User: The target is a retrotransposon gag domain-containing protein from the NPAAA clade, possibly just one domain of it.

Target sequence: MKLDVPRFDGADLDDWLFRIEAYFDYYGTPPDTRLQIVSFHLEGRAGAWFQWAKRNDLFFNWPSFITAVKHRFDPNVYEDYEGNLSKLT

Starting minibinder, 64 residues: MDEAIIKLEEIIKKQIKDPDNRKHFQRNLNNLKKIDESDPSAAIDKAQMLQVLIETLKIVKAQQ

In silico complex, binder last:
């Protein structure tokens, strides 16, 4: 059975994350090819954001992409960089 | 914002062991520095870039 790659346009990030992870798990997709596959399946605001984020080096592998896309499209992510920075040092 | 950038540059240079990762983070930080905050939408973009950079650095440090 051949599954289609789930597309993402900026809506319903949690649903898309569940579906894209299930897709990659089903096919055993290596982490280093996941970004290439996803890059062709982001549309609308997500596609525009992806091009901007890539130009600015926001991510470089699958885990860092997941971090970046959550910060952009998850309405529940709280942003407090001063607190996070202090934990990093 | 300027204090955070100074701290992040020190972390990138002193605490990130892999040279390819250091180059990536330095490029990201350099892109962040170029953003002119006088434009409100650019200021929002800069804040997002900063949050992602910090979180990504946490992940990479934990793995090395």
């Amino acid at each position: 059975m051949k599954l289609d790659v789930p597309r993402f346009d900026g809506a319903d990030l949690d649903d898309w994350l569940f579906r894209i992870e299930a897709y990659f798990d089903y096919y055993g997709t290596p982490p280093d090819t996941r970004l290439q596959i996803v890059s062709f399946h982001l549309e609308g605001r997500a596609g525009a954001w992806f091009q901007w984020a890539k130009r600015n080096d926001l991510f470089f592998n699958w885990p860092s992409f997941i971090t970046a896309v959550k910060h952009r499209f998850d309405p529940n992510v709280y942003e407090d960089y001063e607190g996070n920075l202090s934990k990093l040092t | 914002m300027d204090e955070a950038i100074i701290k992040l540059e020190e972390i990138i240079k002193k605490q990130i062991k892999d040279p390819d990762n250091r180059k990536h983070f330095q490029r990201n930080l350099n892109n962040l520095k170029k953003i002119d905050e006088s434009d409100p939408s650019a200021a929002i973009d800069k804040a997002q870039m900063l949050q992602v950079l910090i979180e990504t650095l946490k992940i990479v440090k934990a793995q090395q």

How does this design sit on the target?

Model: Mostly through its second and third helices. Helix 2 lies against target N56, D57 and F60. Helix 3 runs from target W52 and L58 past A68 and H71 to Y81 and L88, while helix 1 meets target L85 and L88. All structures and binding outcomes here are computational predictions, and none comes from an assay. Each variant is compared with the reference, the best design so far.

User: What does M49Y do?

Model: Binder M49, on helix 3, nestles among target W52, N56 and L58. With tyrosine, predicted binding is weaker. No reliable pose emerges, but a rigid ring may fit poorly where methionine can bend.

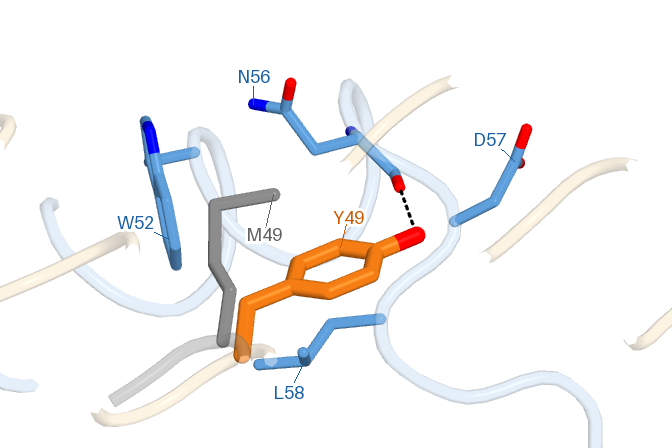
M49Y, with the old side chain in gray, the new one in orange and target W52, N56, D57 and L58 in blue. Throughout, dashed lines are the polar contacts of just the one model drawn; the text follows the consensus of the predictions, so the two can differ.

User: And M49I?

Model: Replacing that same methionine beside target W52, N56 and L58 with isoleucine is also predicted to weaken binding, with the pose again uncertain. Hydrophobicity alone seems insufficient: both results suggest a need for a flexible, unbranched chain.

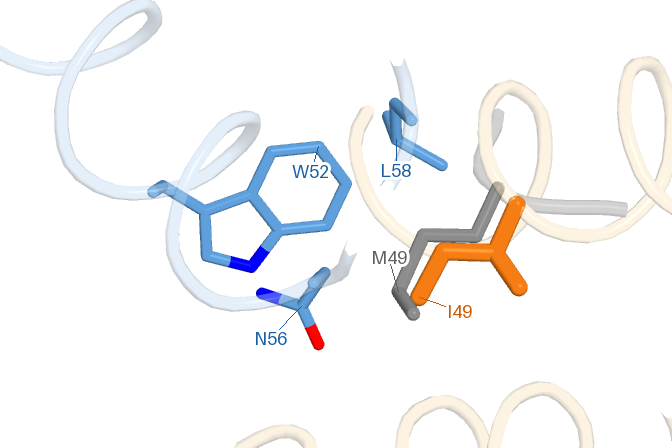
M49I beside target W52, N56 and L58.

User: What about K61R?

Model: Binder K61, near the end of helix 3, hydrogen-bonds to the backbone of target L88. Predicted binding is about the same, so lysine stays. Arginine keeps that bond and leans on L88. Elsewhere, binder M1 reaches target Y81 and binder Q51 bonds to the backbone of target E79, but binder E55 nears E79's like charge, perhaps offsetting the gains.

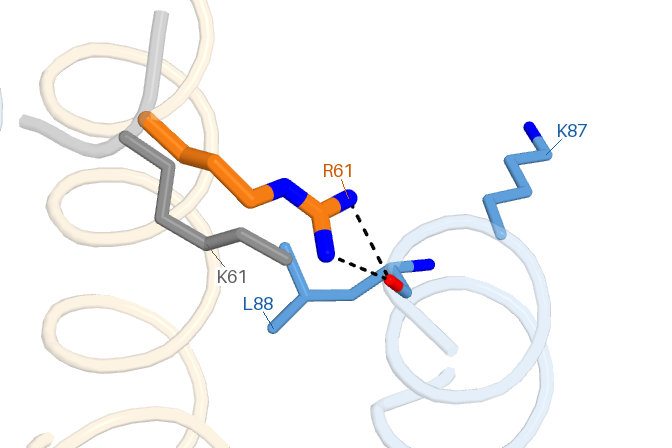
K61R with target K87 and L88.

User: How does N28K fare?

Model: Binder N28, on helix 2, hydrogen-bonds to the backbone of target N56 and rests against D57. Lysine is predicted to weaken binding. A positive charge might seem suited to the nearby aspartate, and without a dependable pose the contacts cannot explain the loss.

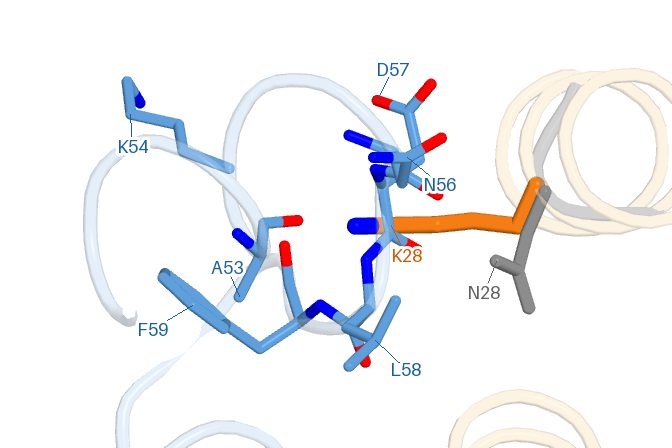
N28K laid onto the earlier design's pose, near target N56, D57 and L58.

User: What happens with F25L?

Model: Binder F25, on helix 2, lies against target F60. Predicted binding is stronger with leucine, and this variant becomes the reference. L25 still meets F60, while binder E55 moves near the like-charged target E79. The smaller side chain may settle against the ring more comfortably, though the contacts show no clear gain.

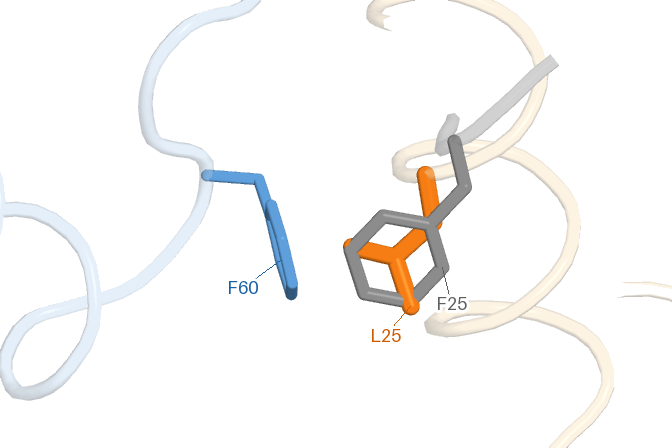
F25L next to target F60.

User: And I59S?

Model: Binder I59, on helix 3, only grazes target T67. Predicted binding is essentially unchanged, and isoleucine is retained. Serine finds no lasting partner, and binder E55 loses touch with T67, suggesting that these contacts contribute little.

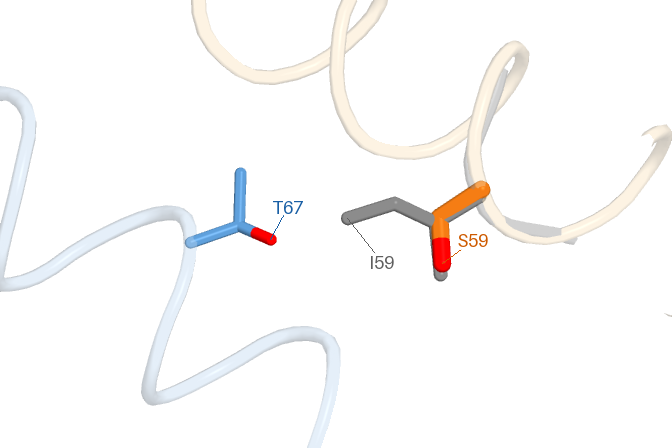
I59S near target T67.

User: What does K58R do?

Model: Binder K58, also on helix 3, lies along target L88. The replacement leaves predicted binding much as it is and is not adopted. Arginine makes the same contact, probably because either residue offers the leucine a stretch of hydrocarbon.

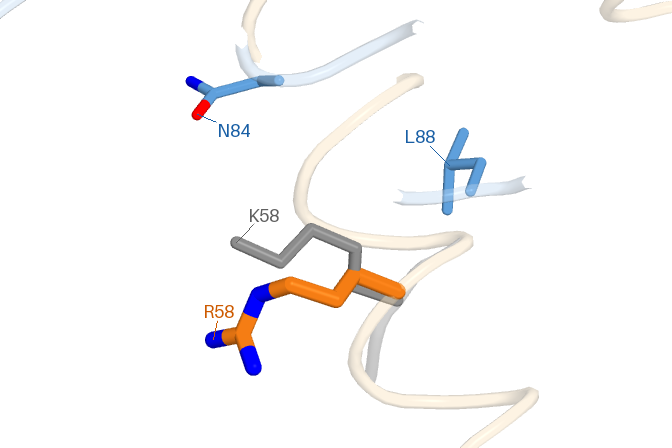
K58R with target N84 and L88.

User: How about L8Q?

Model: Binder L8, on helix 1, touches target L85. Predicted binding holds about level, so the reference stands. Yet the pose shifts: glutamine has no steady partner, and binder K7, I11 and L50 part from target L85, L88 and Y81, respectively. This end of the interface appears to tolerate rearrangement.

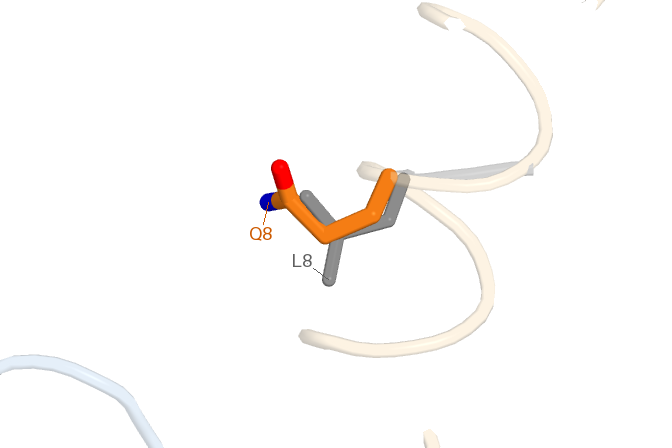
L8Q with the old binder laid onto the new pose and no target residue close enough to draw.

User: And I11V?

Model: Binder I11, on helix 1, sits against target L88. There is no real change in predicted binding, and I11 stays. The shorter valine merely brushes target T89, so the contact with L88 from here looks dispensable.

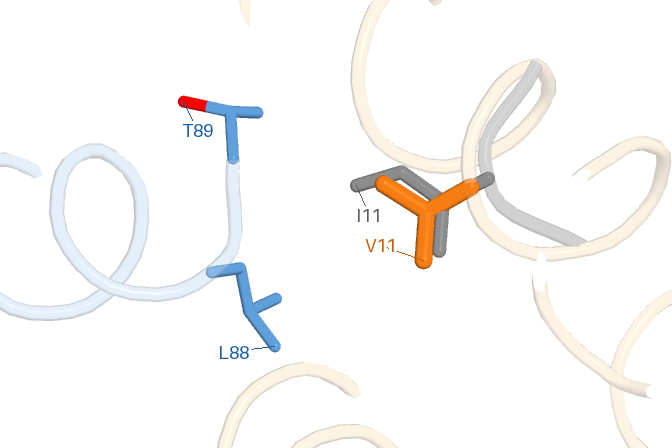
I11V beside target L88 and T89.

User: What happens with N28F?

Model: In the reference, binder N28 hydrogen-bonds to the backbones of target N56 and D57 and rests on D57. Predicted binding is far stronger with phenylalanine, which joins L25 in the reference. The ring covers target D57 and L58. Binder R27 gains a salt bridge to D57 and binder E55 leaves target E79, although binder V52 loses L58. Burying nonpolar surface, helped by better charge pairing, likely outweighs the lost hydrogen bonds.

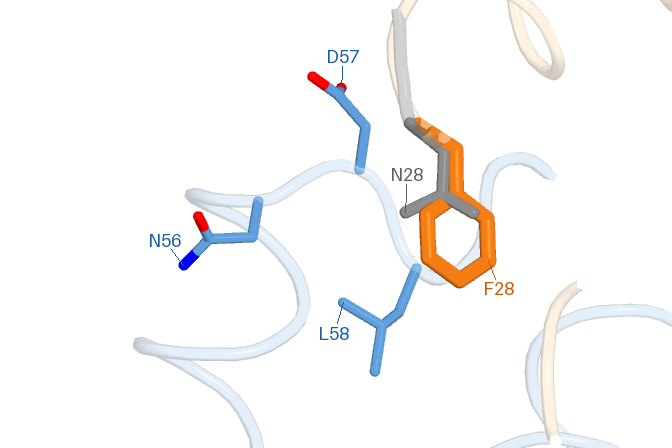
N28F with target N56, D57 and L58.

User: What about L8I?

Model: Binder L8 still contacts target L85. Isoleucine gives similar predicted binding and is not carried forward. It only skims L85, which, like the glutamine result, suggests that little depends on this position.

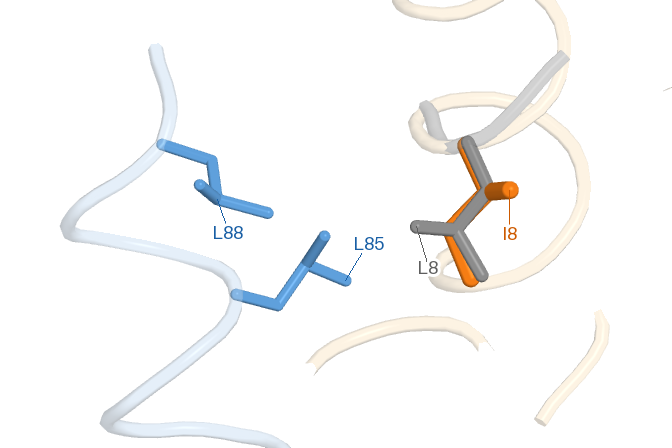
L8I near target L85 and L88.

User: How does D45Y fare?

Model: Binder D45, on helix 3, rests against target W52. Tyrosine is predicted to weaken binding greatly, and the binder cannot be placed with confidence. There may be no room for a ring beside the tryptophan, or the lost negative charge may matter.

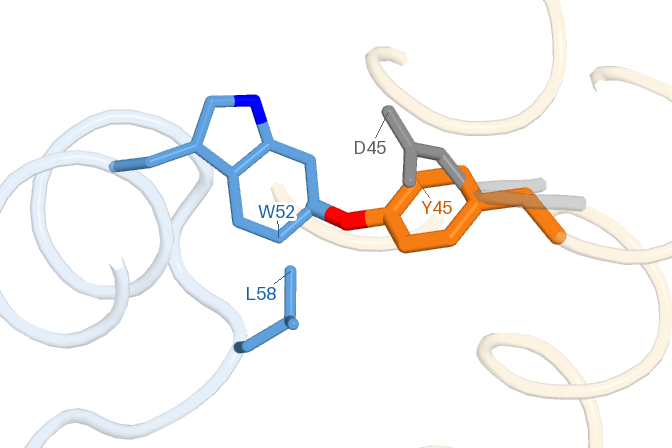
D45Y beside target W52 and L58.

User: And F28W?

Model: Binder F28 covers target D57 and L58. With tryptophan, predicted binding is far weaker. No trustworthy pose shows why, but the double ring is plausibly too large for a space that accommodates phenylalanine.

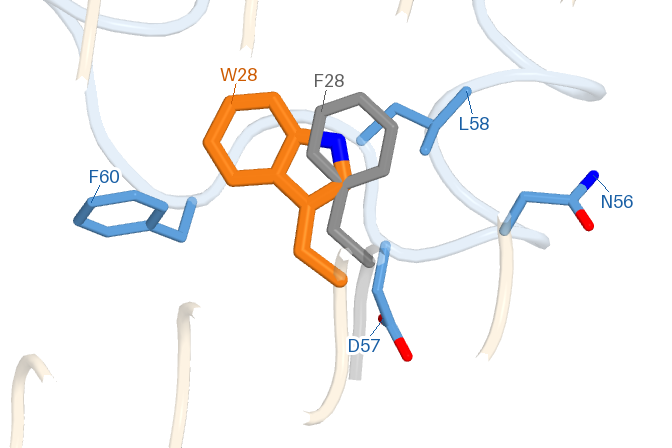
F28W with target N56, D57, L58 and F60.

User: What does F28T do?

Model: This takes the same ring away from target D57 and L58. Predicted binding is weaker, so F28 remains. Threonine touches both residues and hydrogen-bonds to the D57 backbone. Binder V52 regains L58, but binder R27 loses its salt bridge to D57. A small polar group probably buries too little surface to match phenylalanine.

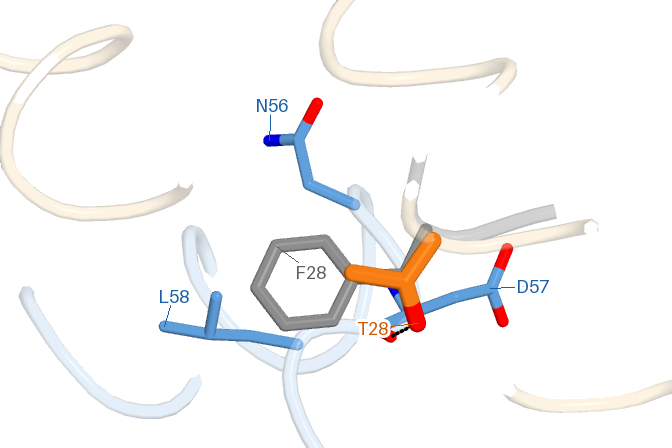
F28T next to target N56, D57 and L58.

User: How about T56Y?

Model: Binder T56, on helix 3, sits against target F60. The replacement is predicted to weaken binding sharply. The pose is uncertain, so crowding by the much larger tyrosine is only an inference.

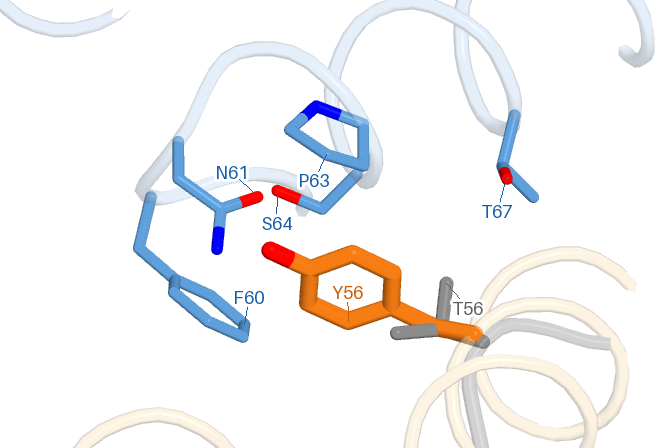
T56Y laid onto the earlier design's pose, near target F60, S64 and T67.

User: And H24K?

Model: Binder H24, on helix 2, also leans on target F60. Predicted binding is much weaker with lysine, and no convincing pose results. Histidine's flat ring may suit that aromatic neighbor in a way a flexible, charged chain cannot.

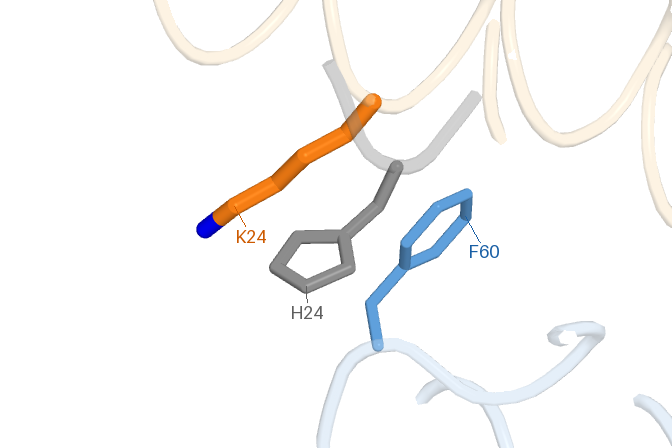
H24K beside target F60.

User: What happens with V52L?

Model: Binder V52, in the middle of helix 3, meets target A68 and H71. Predicted binding is comparable, so valine stays. Leucine keeps those partners and adds target L58 and T67, and binder I59 settles onto T67. However, binder R27 loses its salt bridge to target D57, which may cancel the benefit.

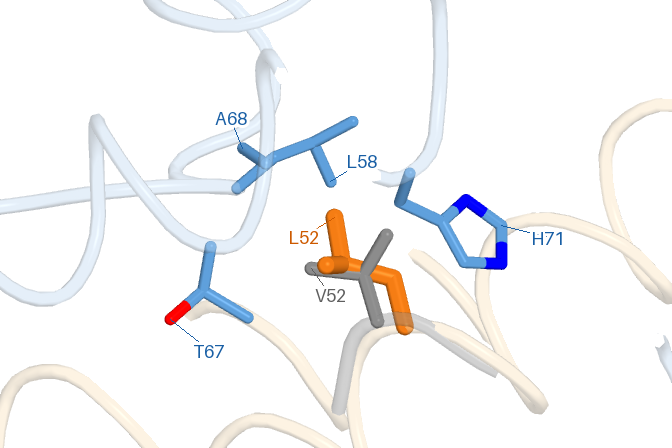
V52L among target L58, T67, A68 and H71.

User: What does Q48E do?

Model: Binder Q48, on helix 3, makes only glancing contact with target R72 in the reference. Glutamate is predicted to strengthen binding, and it enters the reference alongside L25 and F28. E48 forms a salt bridge with R72, hydrogen-bonds to target W49 and lies against target W52. Since the side chain hardly changes size, the negative charge likely accounts for the gain.

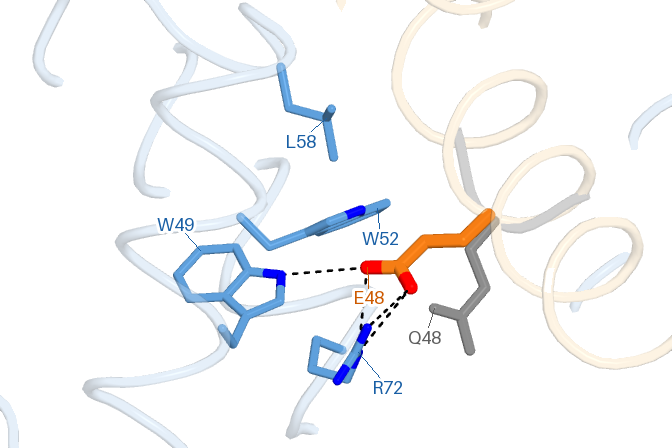
Q48E with target W49, W52, L58 and R72.

User: And T56I?

Model: In this reference, binder T56 lightly brushes target S64 and T67. Predicted binding is far weaker with isoleucine, so threonine stays. I56 presses against target F60, S64 and T67, and these contacts alone do not explain the drop. Taken with tyrosine, the result suggests that extra bulk is unwelcome, or that threonine's hydroxyl is usefully placed.

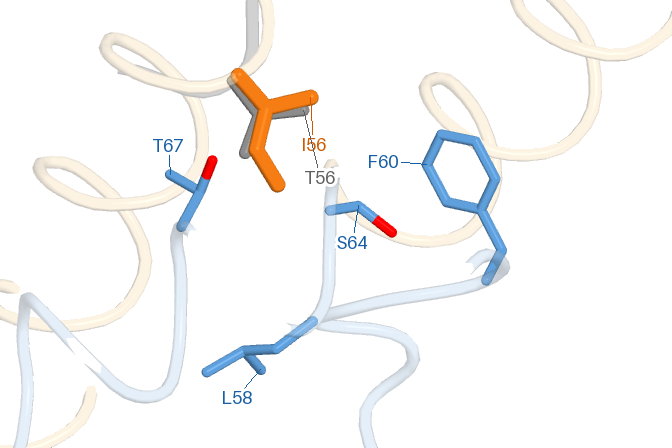
T56I among target L58, F60, S64 and T67.

User: Which design is best overall?

Model: The one carrying F25L/N28F/Q48E. Its predicted binding is far stronger than the starting design's, and its interface is modelled with confidence.

Final sequence: MDEAIIKLEEIIKKQIKDPDNRKHLQRFLNNLKKIDESDPSAAIDKAEMLQVLIETLKIVKAQQ

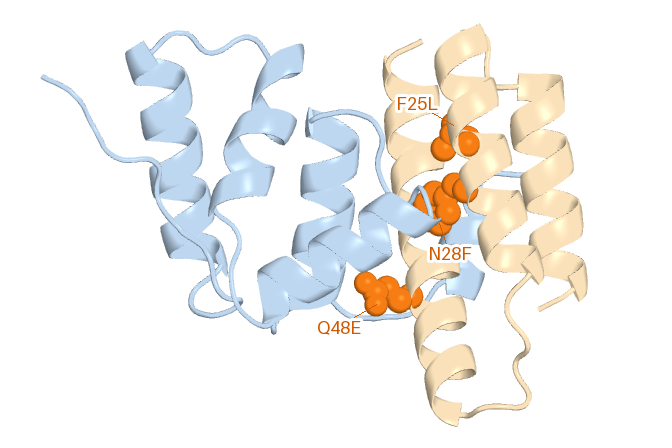
The whole final complex, with the target pale blue, the binder pale orange and the F25L/N28F/Q48E side chains as orange spheres.

User: What does this target want from a binder?

Model: The predictions favor a close fit around target W52 and the stretch from N56 to F60. On binder helix 2, that means histidine at 24 and leucine at 25 against target F60, and phenylalanine at 28 over target D57 and L58, with binder R27 and N31 supplying polar contacts to D57. On helix 3, they favor aspartate at 45 and flexible methionine at 49 beside target W52, glutamate at 48 to pair with target R72 and W49, and small, polar threonine at 56.

The replacements to avoid, by these predictions, are lysine at binder position 24, lysine, threonine or tryptophan at 28, tyrosine at 45, and tyrosine or isoleucine at 49 or 56. Binder positions 8, 11, 52, 58, 59 and 61 accept the replacements tried without a predicted gain. Simply adding contacts is not enough: the predictions favor side chains whose size, shape and charge match the patch they face.